# Mutating an antibody Fv against a glutaredoxin-like domain

The starting design was an antibody Fv modelled against the glutaredoxin-like domain (DUF836) of Moraxella cuniculi. All structures and binding effects described here were computed, not measured.

Target sequence: MSTILSPSTRLILAQLNTNKHLLSHAHPDGTQIIAEILACFTTTHAAKTWYLLGTDGCHLCQIATQTVNQALSIITNPPTLATLDLSDSSDLLLVDMLGSSIPILIANNRLLCYPFGLMDITQIINP

Starting design: VH: QVQLQESGPGLVKPSETLSLTCSVSGAPISKVVLIWIRQPAGKGLEWIGRFFKKFPNIYNPSLRSRVTMSVDTSKNQFSLKLTSVTAADTAVYYCARMTVRLGTPYSIDYWGQGTLVTVSS VL: DIQMTQSPATLSASVGDRVSITCRASQSIGDYLAWYQQKPGKAPKLLIYKASNLASGVPSRFSGSGSGSEFTLTISSLQPDDFAIYYCQQFFSNVWTFGQGTKVEIK

Residues are numbered sequentially along each chain. Target Leu92 lay among heavy-chain Val33, Arg50, Phe52, Met98 and Val100 and light-chain Trp96. Nearby, target Asp96 met heavy-chain Tyr106 and light-chain Tyr32 and Lys50, with the like charge of light-chain Asp31 close by. CDR-H2 covered target Ser87 to Ser90, while CDR-L3 reached target Ile4, Pro7 and Arg10.

Each candidate was made from the best design so far, called the parent, and its mutations were kept only if it outranked that parent.

## 1. Heavy-chain p.Phe52Thr and p.Leu102Thr

Heavy-chain Phe52 rested on target Leu92, and heavy-chain Leu102 on target Val95 and Gly99. Replacing both with threonine was computed to be unfavorable. The candidate could not be placed reliably. Smaller, more polar side chains probably gave up hydrophobic packing, though the two effects were not separated.

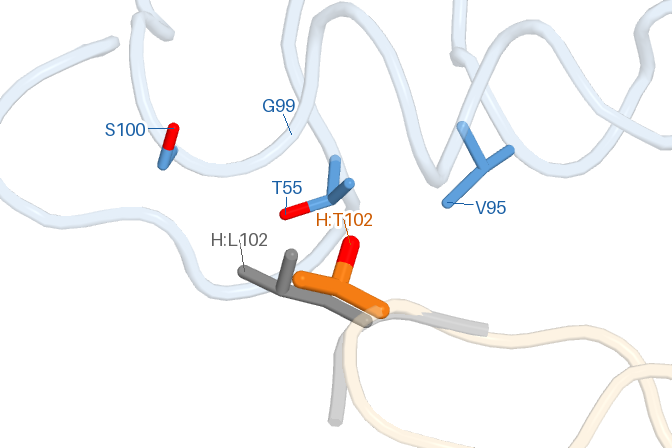
Heavy-chain p.Leu102Thr is shown with the old side chain gray, the new one orange, and target Thr55, Val95, Gly99 and Ser100 blue. These views use one predicted model apiece and draw its polar contacts as dashes; the text counts only contacts that most of the models share.

## 2. Heavy-chain p.Leu102Lys and light-chain p.Ser28Thr

Lysine replaced the heavy-chain leucine beside target Val95 and Gly99, and threonine replaced a light-chain serine that grazed target Leu11. Predicted binding was essentially unchanged, so the parent stayed. Heavy-chain Lys102 lay against target Gly99 and hydrogen-bonded to its backbone, while light-chain Thr28 remained peripheral. The new bond may have offset the lost contact with target Val95.

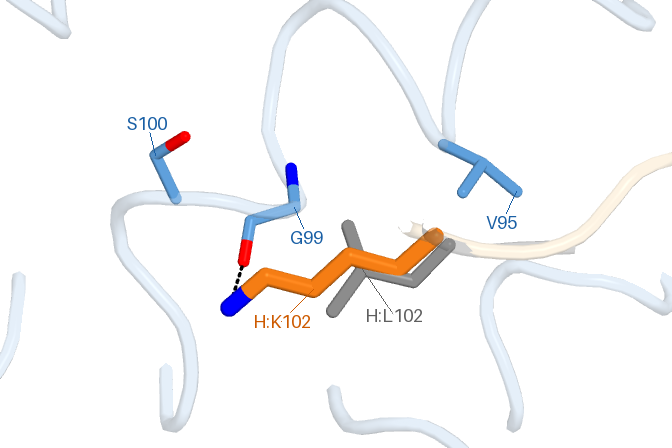
Heavy-chain p.Leu102Lys appears beside target Val95, Gly99 and Ser100.

## 3. Heavy-chain p.Lys53Asn and p.Lys54Tyr, light-chain p.Phe92Trp

Heavy-chain Lys53 formed a salt bridge with target Asp88 and a hydrogen bond to the target Ser87 backbone, and heavy-chain Lys54 touched target Thr42. Light-chain Phe92 lay against target Pro7 and Arg10, its backbone hydrogen-bonded to the latter. The triple mutant ranked far lower and gave no dependable geometry. Lost charge pairing or crowding by tryptophan could have contributed, but no single mutation could be blamed.

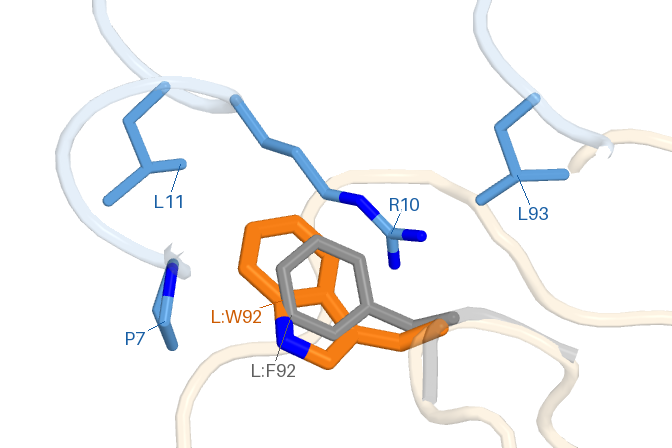
Light-chain p.Phe92Trp is overlaid on the parent's pose near target Pro7, Arg10, Leu11 and Leu93.

## 4. Light-chain p.Tyr32Phe

Light-chain Tyr32 contacted target Leu93 and Asp96 and hydrogen-bonded to the aspartate. Removing its hydroxyl was predicted to impair binding. The new contacts were uncertain, but since phenylalanine keeps the ring, the result suggested that a polar partner for target Asp96 mattered in this parent.

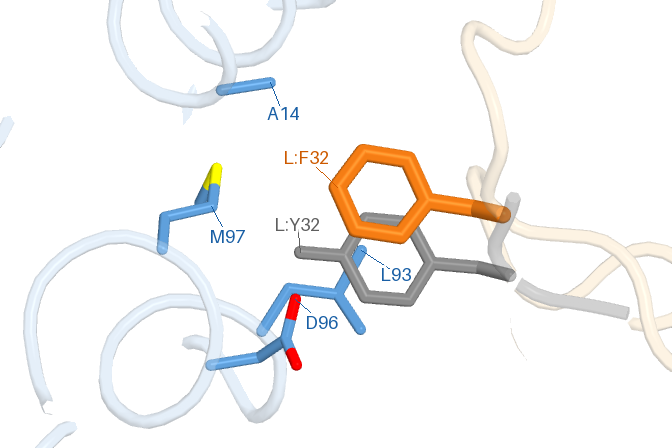
Light-chain p.Tyr32Phe is drawn with target Ala14, Leu93, Asp96 and Met97.

## 5. Light-chain p.Tyr32Phe and p.Lys50Tyr

This candidate altered both the light-chain tyrosine that hydrogen-bonded to target Asp96 and the light-chain lysine that formed a salt bridge with it. The pair was disfavored by the calculation, and its placement was unresolved. The target carboxylate was plausibly left short of partners, although the lysine mutation's own share was unclear.

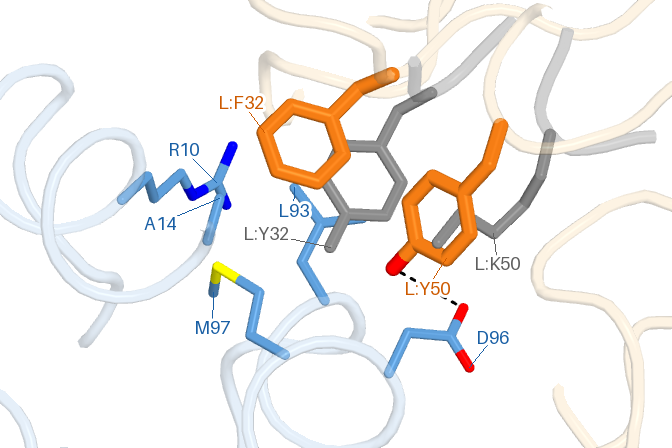
Light-chain p.Tyr32Phe and p.Lys50Tyr are shown with target Leu93, Asp96 and Met97.

## 6. Light-chain p.Tyr32Leu

Leucine took the place of the light-chain tyrosine lying against target Leu93 and Asp96. The candidate was predicted to bind much more weakly, with no trustworthy model of its contacts. Because the penalty exceeded that for phenylalanine, the flat aromatic ring probably contributed in addition to the hydroxyl.

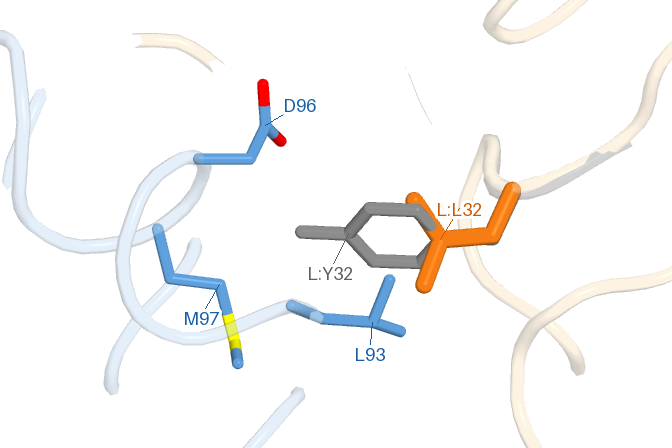
Light-chain p.Tyr32Leu is superimposed on the parent's pose beside target Leu93, Asp96 and Met97.

## 7. Light-chain p.Trp96Val

Light-chain Trp96 formed part of the enclosure around target Leu92. Valine here was computed to be strongly unfavorable. No reliable arrangement emerged, but so small a side chain could hardly fill the space of an indole and probably left the target leucine less well buried.

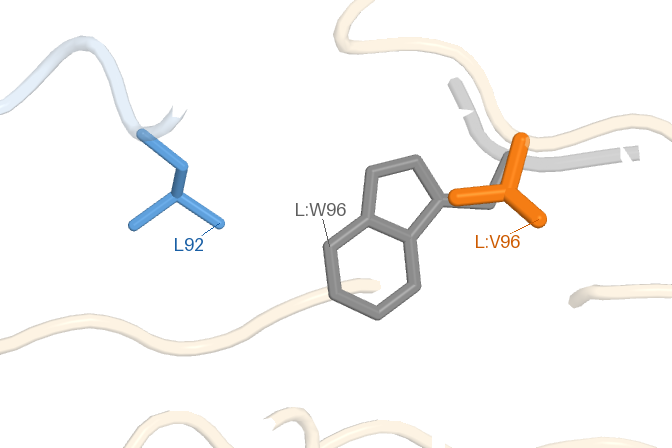
Light-chain p.Trp96Val appears next to target Leu92.

## 8. Heavy-chain p.Leu102Ile and light-chain p.Lys50Gly

Heavy-chain Leu102 touched target Val95 and Gly99, while light-chain Lys50 paired with target Asp96. Mutating both was predicted to impair binding severely, and the resulting contacts could not be assigned. Glycine cannot form the salt bridge and may also have loosened its loop.

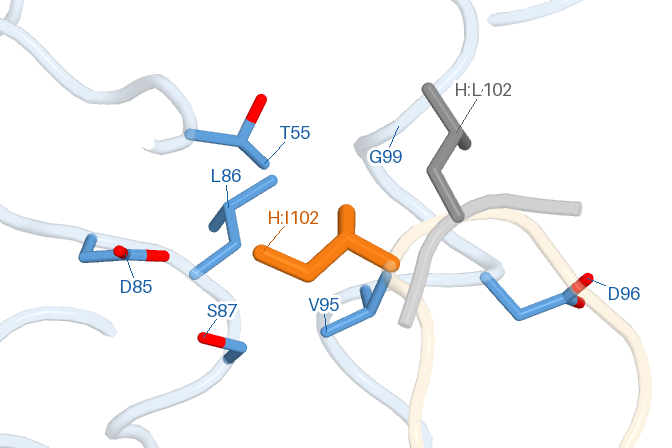
Heavy-chain p.Leu102Ile is laid onto the parent's pose amid target Thr55, Leu86, Ser87, Val95 and Gly99.

## 9. Heavy-chain p.Leu102Ile

The heavy-chain leucine against target Val95 and Gly99 was changed to isoleucine alone. This candidate ranked lower, and its position on the target was doubtful. Isoleucine branches closer to the backbone, which may have fitted this parent poorly. The larger drop in candidate 8 implied an additional cost for losing light-chain Lys50.

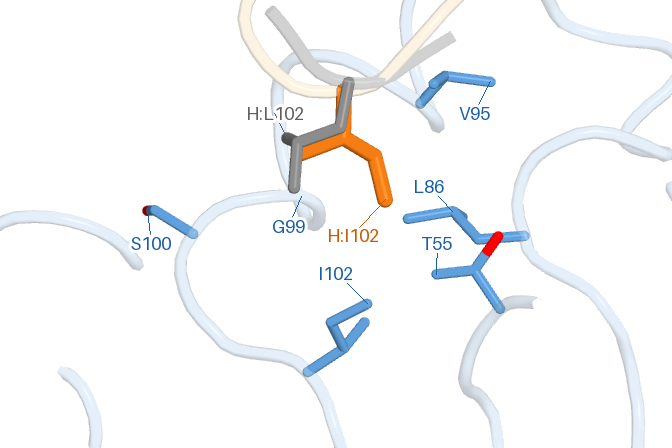
Heavy-chain p.Leu102Ile is shown among target Thr55, Leu86, Val95, Gly99 and Ile102.

## 10. Heavy-chain p.Phe55Val, light-chain p.Phe92Trp and p.Asn94Gly

Heavy-chain Phe55 covered target Thr42 and Asp88 to Ser90. Light-chain Phe92 met target Pro7 and Arg10, and light-chain Asn94 met target Ile4. The calculation strongly disfavored the combination and did not settle on a credible complex. Valine and glycine may have sacrificed packing. The tryptophan mutation was shared with candidate 3, but neither candidate isolated it.

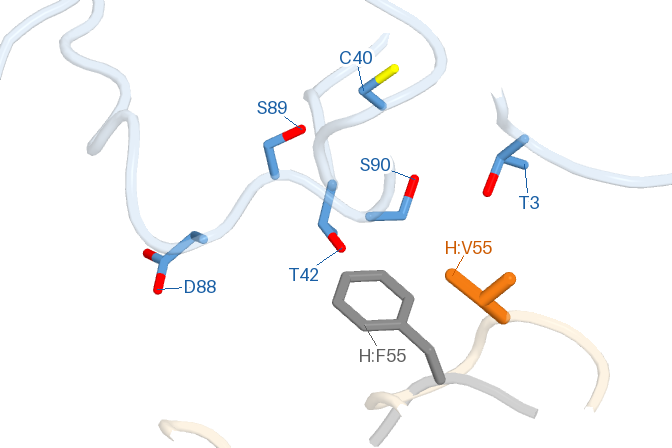
Heavy-chain p.Phe55Val is drawn with target Thr42, Asp88, Ser89 and Ser90.

## 11. Heavy-chain p.Leu102Ala

Heavy-chain Leu102, which reached target Val95 and Gly99, was trimmed to alanine. Weaker binding was predicted, without a well-defined pose. Together with the threonine, lysine and isoleucine candidates, this suggested that the parent preferred a long side chain here, without a branch next to the backbone.

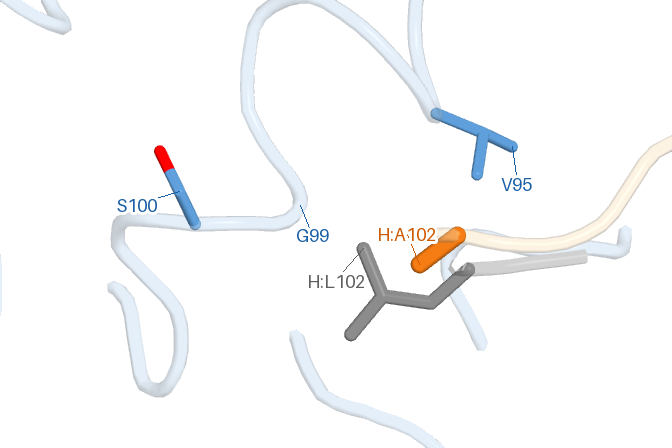
Heavy-chain p.Leu102Ala appears with target Val95, Gly99 and Ser100.

## 12. Heavy-chain p.Phe52Arg

Arginine replaced the heavy-chain phenylalanine resting on target Leu92. The mutation was predicted to improve binding, and this candidate became the parent.

Heavy-chain Arg52 still lay against target Leu92 and added hydrogen bonds to the backbone of target Ser87 and Ser89. Meanwhile, heavy-chain Lys53 lost its bonds to target Ser87 and Asp88, and heavy-chain Lys54 left target Thr42. Arginine probably suited the site because its aliphatic stem could cover the leucine while its guanidinium group reached backbone carbonyls. The threonine of candidate 1 would have been too short to do both.

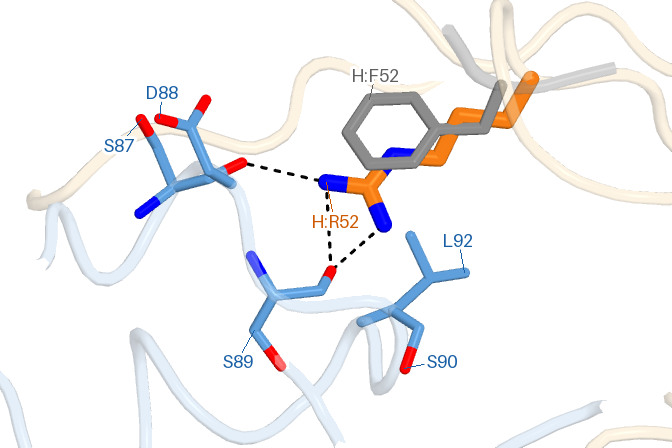
Heavy-chain p.Phe52Arg is shown with target Ser87 to Ser90 and Leu92.

## 13. Light-chain p.Gly30Phe and p.Phe91Arg

Light-chain Gly30 scarcely reached target Leu11, and light-chain Phe91 leaned on target Leu93. The double mutant ranked higher, and both mutations were carried forward.

Light-chain Phe30 now covered target Leu11 and Ala14, and light-chain Arg91 formed a salt bridge with target Asp96. Light-chain Tyr32 lost its hydrogen bond to that aspartate but gained contact with target Met97. Heavy-chain Leu102 reached target Thr55 and Ile102, while light-chain Phe92 parted from target Pro7. The gain could have come from burying a hydrophobic helix face, from arginine taking over as the aspartate's partner, or from both.

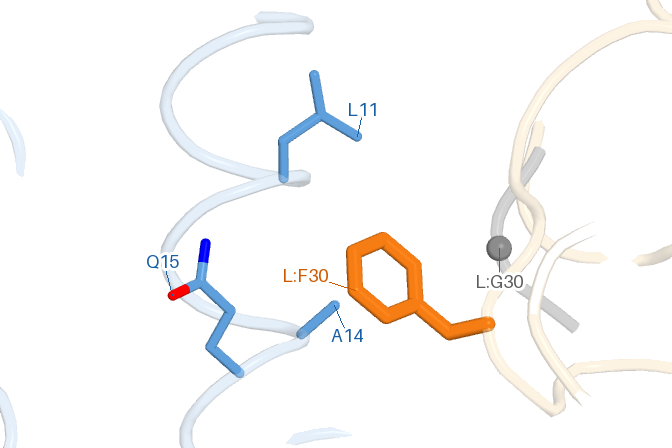
Light-chain p.Gly30Phe is drawn beside target Leu11, Ala14 and Gln15.

## 14. Heavy-chain p.Arg50Tyr, p.Val100Tyr and p.Leu102Ile

In the parent's heavy chain, Arg50 touched target Leu92, Val100 touched target Leu92 and Val95, and Leu102 touched target Thr55, Gly99 and Ile102. The three mutations together were favored by the calculation and were kept.

Both tyrosines retained their predecessors' contacts, while heavy-chain Ile102 lay against target Thr55, Leu86 and Ser87. Elsewhere in the heavy chain, Phe55 regained contact with target Asp88, Met98 left target Leu92, and Tyr106 left target Val95. The aromatic rings may have enclosed the target leucine more snugly. Isoleucine had been disfavored alone in candidate 9, so either its new surroundings accommodated it or the tyrosines outweighed its cost.

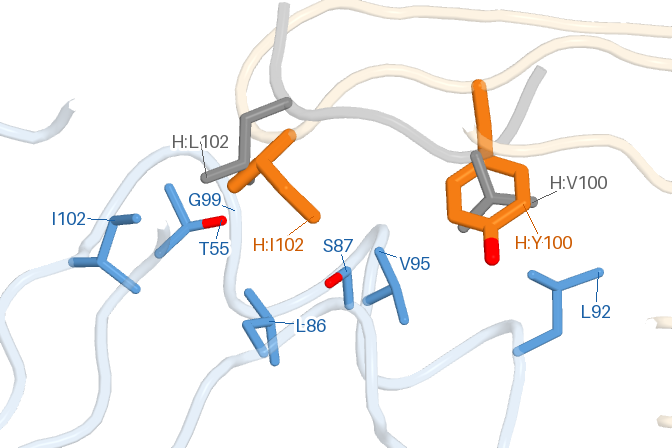
Heavy-chain p.Leu102Ile and p.Val100Tyr are shown with target Thr55, Leu86, Ser87, Leu92 and Val95.

## The final design and what the target wants

Candidate 14 was the best overall, ranking far higher than the start, with a confidently predicted interface. It carried heavy-chain p.Arg50Tyr, p.Phe52Arg, p.Val100Tyr and p.Leu102Ile, and light-chain p.Gly30Phe and p.Phe91Arg.

Final design: VH: QVQLQESGPGLVKPSETLSLTCSVSGAPISKVVLIWIRQPAGKGLEWIGYFRKKFPNIYNPSLRSRVTMSVDTSKNQFSLKLTSVTAADTAVYYCARMTYRIGTPYSIDYWGQGTLVTVSS VL: DIQMTQSPATLSASVGDRVSITCRASQSIFDYLAWYQQKPGKAPKLLIYKASNLASGVPSRFSGSGSGSEFTLTISSLQPDDFAIYYCQQRFSNVWTFGQGTKVEIK

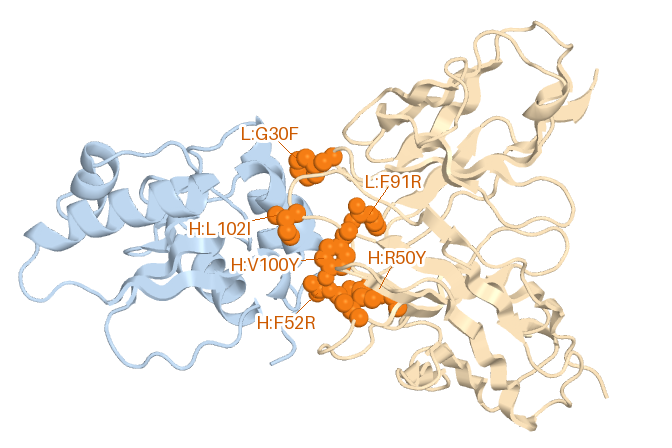
The final complex is shown with the target pale blue, the binder pale orange, and side chains that differ from the start as orange spheres.

The predictions favored a largely hydrophobic enclosure for target Leu92, supplied by heavy-chain Val33, Tyr50, Tyr100 and the stem of Arg52. That arginine, which also bonded to the target backbone at Ser87 and Ser89, was the only gain traced to a single mutation. At target Asp96, they favored a positive charge flanked by aromatic rings, here light-chain Arg91 with light-chain Tyr32 and heavy-chain Tyr106. Nonpolar side chains completed the preferred interface: light-chain Phe30 and Phe92 on the helix bearing target Leu11 and Ala14, and heavy-chain Phe55 and Ile102 along target Leu86 to Ser90.

The changes to avoid, as computed in the starting design, were removing the hydroxyl or ring of light-chain Tyr32 and sharply shortening heavy-chain Leu102, light-chain Trp96 or, probably, light-chain Lys50. The last two were not among the final contacts, so their importance, like the choice of isoleucine at heavy-chain position 102, may have depended on their neighbors.